Variants of a nanobody against an archaeal RidA family protein

Target, the RidA family protein: MKKEAVKTGPAPLGLPFSPAVRFGELLFVSGQGPIDKSGKVILGDITTQTKATLENLKRILEAAGSNMDCVLQTTVYLRDLAEYSGMNEAYSSFFHDPKPARTTVQAGNLLFGMKVEVQGIAYVPEKQKQ

Starting nanobody: QVQLVESGGGLVQAGGSLRLSCAASGFTFSDYAMGWYRQAPGKQRELVAAISEAGIANYADFVEGRFTISRGNAKNTVYLQMNSLSVEDTAVYYCATLRFFGAIPYALYWGQGTQVTVSS

Here is the predicted structure of the unmutated complex.
Amino acid sequence: MKKEAVKTGPAPLGLPFSPAVRFGELLFVSGQGPIDKSGKVILGDITTQTKATLENLKRILEAAGSNMDCVLQTTVYLRDLAEYSGMNEAYSSFFHDPKPARTTVQAGNLLFGMKVEVQGIAYVPEKQKQ
Amino acid sequence: QVQLVESGGGLVQAGGSLRLSCAASGFTFSDYAMGWYRQAPGKQRELVAAISEAGIANYADFVEGRFTISRGNAKNTVYLQMNSLSVEDTAVYYCATLRFFGAIPYALYWGQGTQVTVSS
Repeated sequence: MKKEAVKTGPAPLGLPFSPAVRFGELLFVSGQGPIDKSGKVILGDITTQTKATLENLKRILEAAGSNMDCVLQTTVYLRDLAEYSGMNEAYSSFFHDPKPARTTVQAGNLLFGMKVEVQGIAYVPEKQKQ
Repeated sequence: QVQLVESGGGLVQAGGSLRLSCAASGFTFSDYAMGWYRQAPGKQRELVAAISEAGIANYADFVEGRFTISRGNAKNTVYLQMNSLSVEDTAVYYCATLRFFGAIPYALYWGQGTQVTVSS
């Protein structure tokens, strides 16, 4: 069994990491930020940025044949832990029971005014065999 | 066609200063984040500083407050002011346009580079 990089669209050459990696049923997604479709940081409050970040995570999962209900674990990086409640409020609408395991920590820095970054581990559901 | 042309490199004594410029053409400059990278002989190219479309700057830890990135959108130019230079800053410095992938910036287009040499 070998790990495979997930194709999520054109990837820049020379990056020292993959956008997502699949190993068997498991999917490991690199950290997502509040980035719009043109590659710019979405400036705004923690609610706006958390929603945008989780929509980007959802997009990568769906491109890999997974979805938000298949998320097993998230790691949430906040620039400022004082915004924990606002992050939670936006975050809670993206997951059904059973919720993923989660770590939340304050990051030393995030680029270009990002308030939040989210990494995910998910499974890829088996295709139906008939 | 996209062009990025660096200038302002050269030989400087340790403790000295240089100002690098990168003139951009062939795209809407104000729509892109910009970055300065460097590559010393035998080392990988590394990010030095980046500046967003909105003017928010970030620096690698090794910069330690010595460098300042800025942009002049009216002149389609990005700058790197380098102060308190040491021999360890000797490298080819590259200008790049940046986009994000996930939460990480990546260089989309590169300049040709300008040599910075710091003598003791």

The site is built mostly from target loops. One side carries L111 and F112, with I35, K40, V41 and L43 nearby, and the other is a nonpolar stretch including P12, L15, F17 and P19. The starting binder meets F112 and K40 with CDR1 and CDR2, while CDR3 spans both sides. Numbering is sequential along each chain and follows no antibody scheme.

All structures, and all judgments of whether a change helps, harms or preserves binding, are computed rather than measured. Each candidate is made from the reference, the best design so far, which is initially the starting nanobody.

The first candidate is A50F, at a CDR2 alanine that rests against target F112. After this change, the predicted affinity for the target is lower. No reliable pose emerges, but a plausible reason is that a second ring cannot fit beside F112. The reference stays.

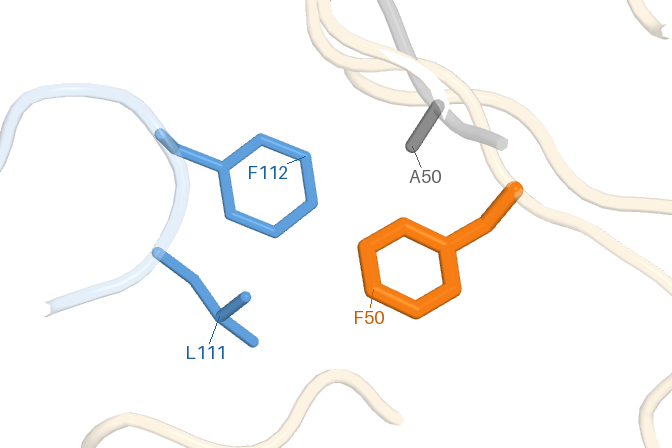
A50F near target L111 and F112, with the old side chain gray, the new one orange and target residues blue. Throughout, dashed lines are the polar contacts of just the one model drawn; only those that persist from model to model count as bonds in the text.

I56T changes a CDR2 isoleucine that touches target L43 and F112. Compared with the reference, it produces looser predicted binding and is set aside. Its placement is uncertain, though the smaller, more polar threonine probably covers these hydrophobic residues less well.

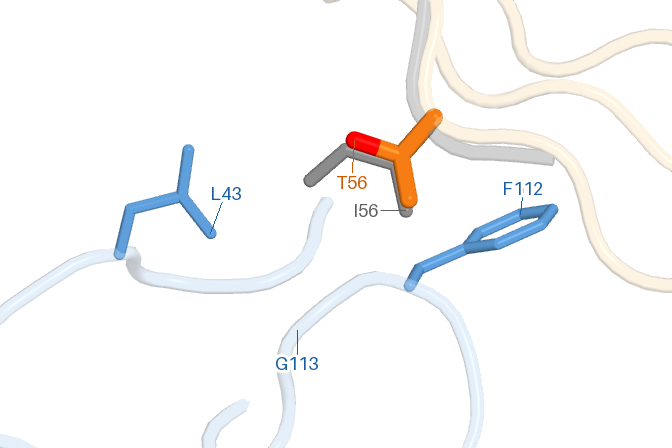
I56T, overlaid on the reference pose, with target L43, F112 and G113.

A50Y, S52L, E53D and A103N come together. Binder A50 and S52 touch target F112, E53 lies against target K40, and A103 meets target E117 and shares a backbone hydrogen bond with target G31. The variant shows poorer predicted binding and is dropped. Crowding around F112 is possible, but there is no dependable pose and no change is isolated.

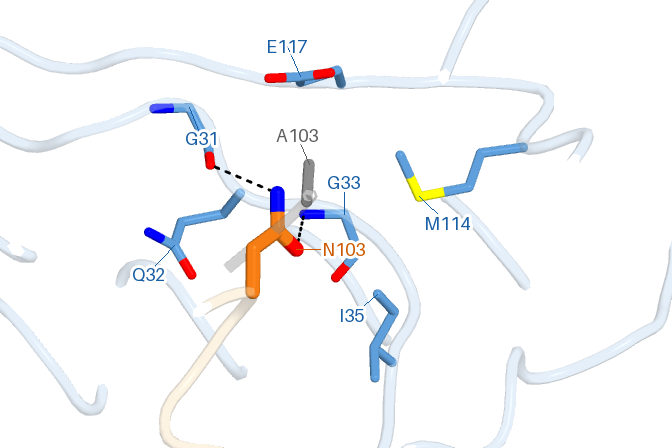
A103N with target G31, Q32, G33, I35, M114 and E117.

I104E replaces a CDR3 isoleucine lying against target F17. Relative to the reference, it makes the nanobody a better predicted binder, and this candidate becomes the reference. Glutamate still touches F17, presumably through its methylene groups. The contacts do not explain the gain, though a partly exposed position might suit a charged tip.

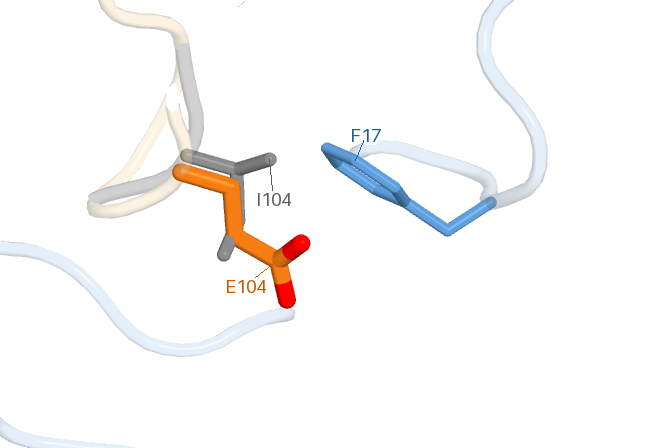
I104E beside target F17.

F101Y and Y106Q alter two CDR3 aromatics. In the reference, F101 contacts target A11, P12, L15, F17 and P19, and Y106 contacts target P12 and L15. After both changes, the predicted affinity is about the same, so the reference stays. Y101 keeps P12 and L15, Q106 keeps L15, and binder R99 moves its hydrogen bond from the backbone of target S38 to that of K37. The patch seems to tolerate this thinner coverage.

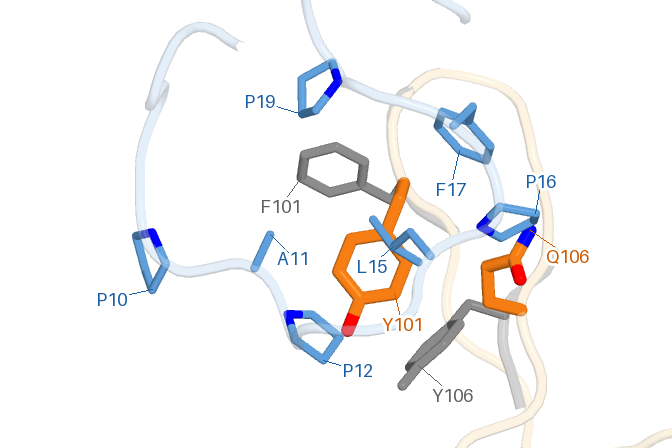
F101Y and Y106Q with target residues including A11, P12, L15, F17 and P19.

F101W enlarges the ring that sits on the same nonpolar stretch. Compared with the reference, it produces roughly equivalent predicted binding and is not adopted. Tryptophan keeps the old contacts and reaches target I60, but binder D31 loses its salt bridge to target K40, and binder A103 leaves target Q32. The gain and losses may cancel.

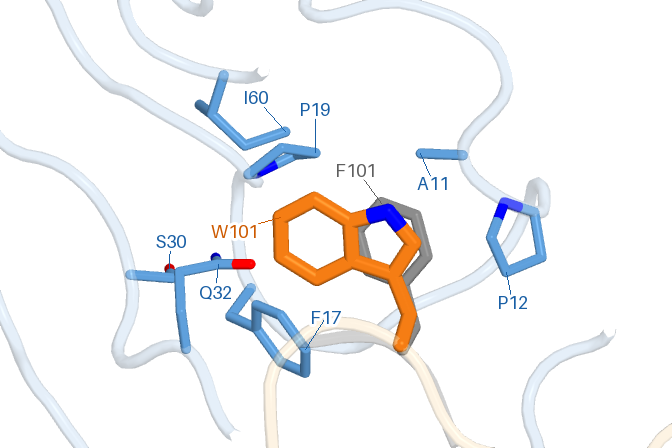
F101W among target A11, P12, F17, P19, S30, Q32 and I60.

E53D and F100L are paired. Binder E53 touches target K40, while F100 contacts target I35, V41, L111, F112 and M114 and shares a backbone hydrogen bond with G39. The variant shows better predicted binding, and both changes carry forward. D53 forms a salt bridge with K40, as binder D31 gives up its own. L100 retains I35, F112 and the G39 bond. Elsewhere, binder N58 stops packing against F112 and A103 loses its bond to target G31. The new charge pair or an easier fit for leucine could be responsible, but their effects cannot be separated.

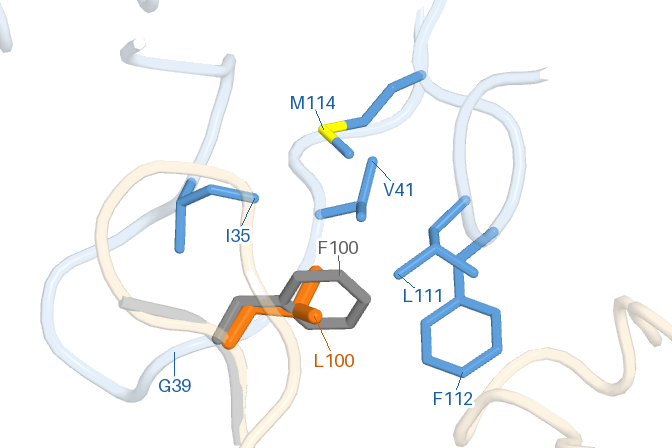
F100L with target I35, G39, V41, L111, F112 and M114.

The next candidate combines I51F, S52M, N58L and P105Y. Binder I51 grazes target F112 and S52 rests on it. Binder N58 and P105 touch target L111, and N58 also hydrogen bonds to the F112 backbone. Relative to the reference, these changes make a far poorer predicted binder, and none is kept. The pose is unresolved. Leucine cannot make asparagine's side-chain hydrogen bond, and the other changes may add too much bulk near this target loop.

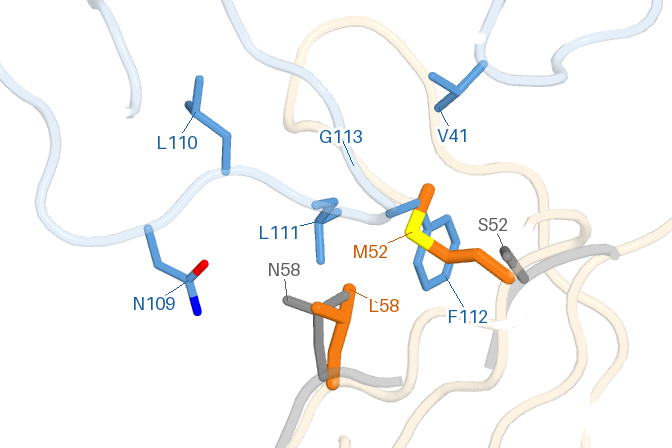
N58L and S52M, overlaid on the reference pose, with target V41 and N109 through G113.

D53E, F101W, A107V and L108D follow. Binder D53 pairs with target K40 and F101 covers the nonpolar stretch, while A107 and L108 have no lasting target contact. After these changes, the predicted affinity is higher, and this candidate becomes the reference. E53 touches K40 without the salt bridge, W101 adds target I60, and V107 and D108 still make no consistent contact. Binder N58 gains a hydrogen bond to target N109, while R99 and L100 lose theirs to target S38 and G39. F101W alone was neutral on an earlier reference, so the gain may depend on the combination or on indirect effects on CDR3 shape.

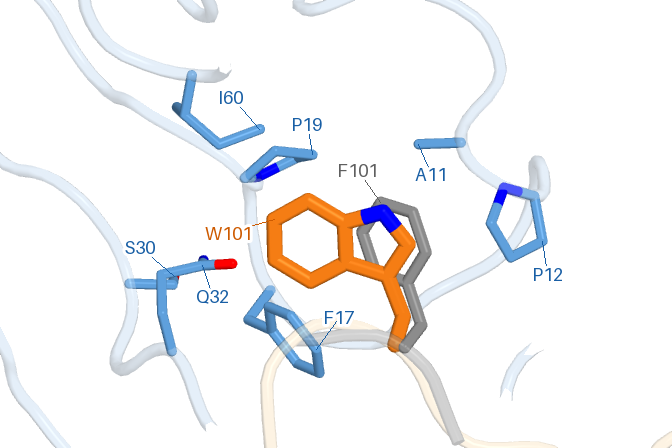
F101W in this combination, with target A11, P12, F17, P19, S30, Q32 and I60.

I56S, Y59L, L100S and A103N are made together. Binder I56 touches target L43, F112 and G113, Y59 brushes target N109, L100 meets target I35 and F112, and A103 meets target M114 and E117. Compared with the reference, the set produces far looser predicted binding and is dropped. S56 keeps only F112, S100 leaves F112, and N103 shifts to target L110 and L111. Hydrogen bonds appear to target S30, G39 and L111, while those to G33 and N109 disappear. The new polar contacts probably cannot make up for the lost hydrophobic packing.

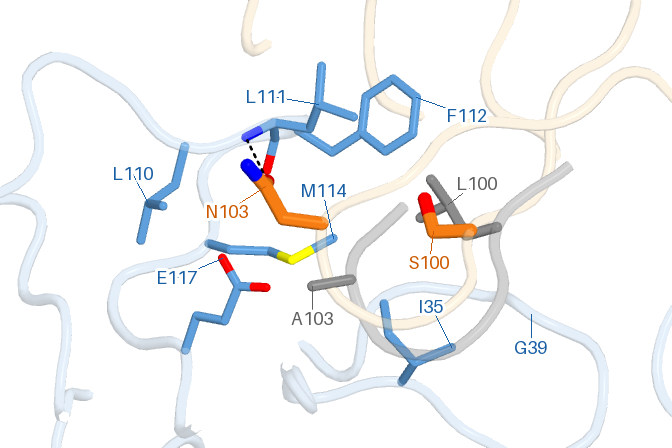
A103N and L100S with target I35, G39, L110, L111, F112, M114 and E117.

S52L, on its own, replaces the serine next to target F112. The variant shows much poorer predicted binding, so the reference stands. Leucine touches target V41 as well as F112, and binder L100 regains its bond to target G39. However, binder A33 loses F112, and N58 packs against that ring while losing hydrogen bonds to target N109 and the L110 backbone. The larger side chain likely pushes this target loop out of its seat.

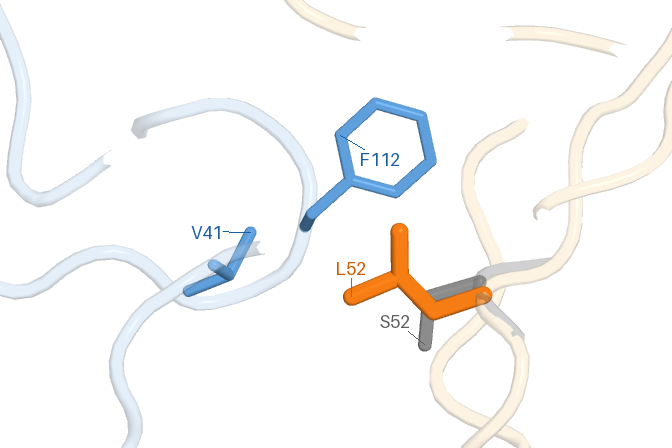
S52L with target V41 and F112.

A33F changes a CDR1 alanine that also borders target F112. Relative to the reference, it makes the nanobody a poorer predicted binder and is not kept. F33 touches F112 and adds target K40, but binder N58 again loses its bonds to target N109 and L110. As at position 52, extra bulk seems to gain a local contact while disturbing the fit nearby.

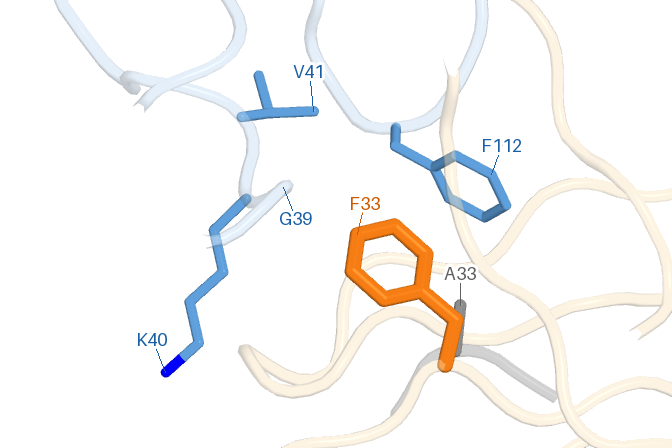
A33F with target G39, K40, V41 and F112.

Another candidate carries S52N, E53F, L100A and W101G. Binder S52 touches target F112, E53 touches target K40, L100 meets target I35 and F112, and W101 spans the nonpolar stretch and target I60. After these changes, the predicted affinity is far lower, and the reference stays. No trustworthy pose is available. Trimming positions 100 and 101 probably removes much of CDR3's packing, though the CDR2 changes may contribute.

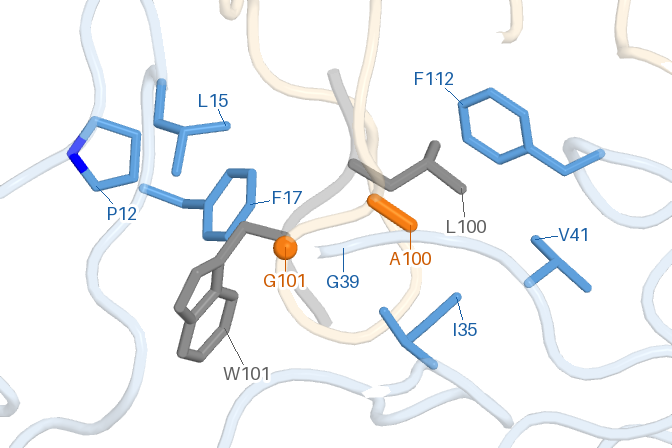
W101G and L100A with target P12, L15, F17, I35, G39, V41 and F112.

A50K, E53I, Y59K and Y106I are combined. Binder A50 borders target F112, E53 meets target K40, Y59 lightly touches target N109, and Y106 lies on target P12 and L15. Compared with the reference, they produce much looser predicted binding and are set aside. The binder cannot be placed with confidence. A long, charged lysine beside F112 and the loss of an acid near K40 are both plausible costs.

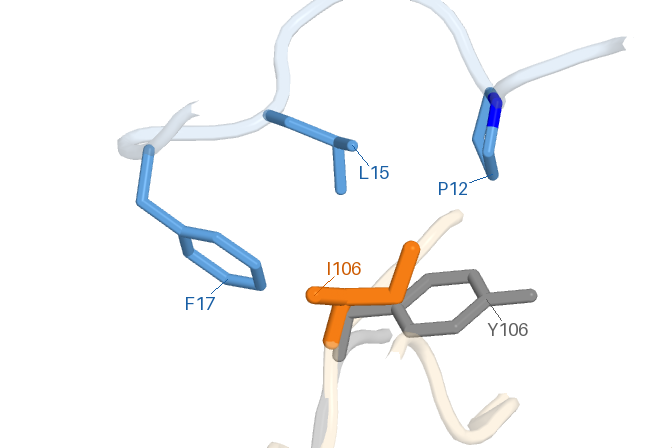
Y106I with target P12, L15 and F17.

I51F, W101I, G102H and E104V come as a set. Binder I51 grazes target F112, W101 covers the nonpolar stretch, G102 shares a backbone hydrogen bond with target G33, and E104 touches target F17 near the like-charged E117. The variant shows far poorer predicted binding and is dropped. I101 retains only target P12 and L15. H102 reaches target F17, P19 and I60 and hydrogen bonds to Q32, but the G33 bond is gone. F51 and V104 touch the same rings as before, and binder Y106 gains target L13. The smaller residue at 101, the loss of glycine's backbone freedom and the return to a nonpolar 104 may each contribute.

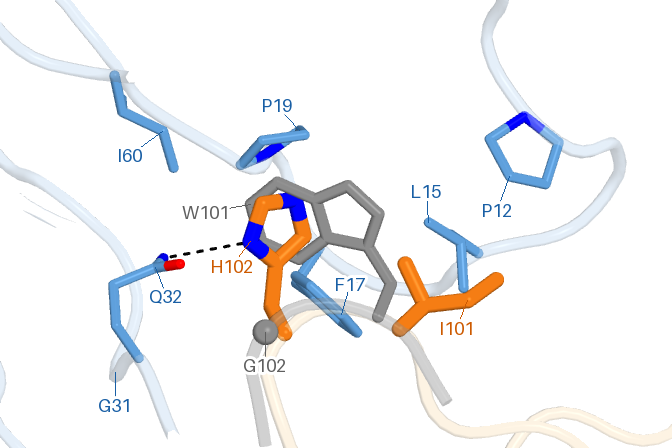
W101I and G102H with target P12, L15, F17, P19, G31, Q32 and I60.

The best design overall carries F100L, F101W, I104E, A107V and L108D, with position 53 back at glutamate. It is predicted to bind far better than the start, and its interface is modelled with confidence.

Its sequence: QVQLVESGGGLVQAGGSLRLSCAASGFTFSDYAMGWYRQAPGKQRELVAAISEAGIANYADFVEGRFTISRGNAKNTVYLQMNSLSVEDTAVYYCATLRLWGAEPYVDYWGQGTQVTVSS

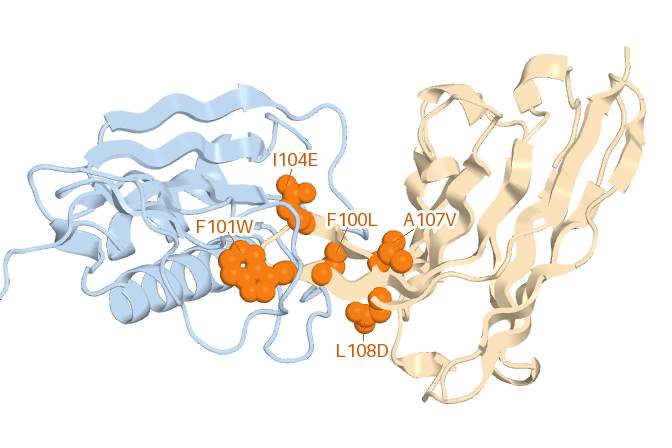
The final complex, with the target pale blue, the binder pale orange and side chains that differ from the start as orange spheres.

The predictions favor a close fit around target F112, with small side chains at binder 33, 50 and 52 and hydrophobic ones at 56 and 100. Binder N58 supplies hydrogen bonds to the same target loop, and acidic residues at binder 31 and 53 face target K40. Across the site, the favored designs put an aromatic residue at binder 101 on the nonpolar stretch, keep G102 and A103 small, and prefer glutamate to isoleucine at 104, despite nearby target E117. Binder V107 and D108 accompany a gain but have no demonstrated role of their own. The predictions argue against adding bulk beside F112, making position 56 small and polar, or combining changes that strip packing from 100 and 101, even when new contacts appear elsewhere.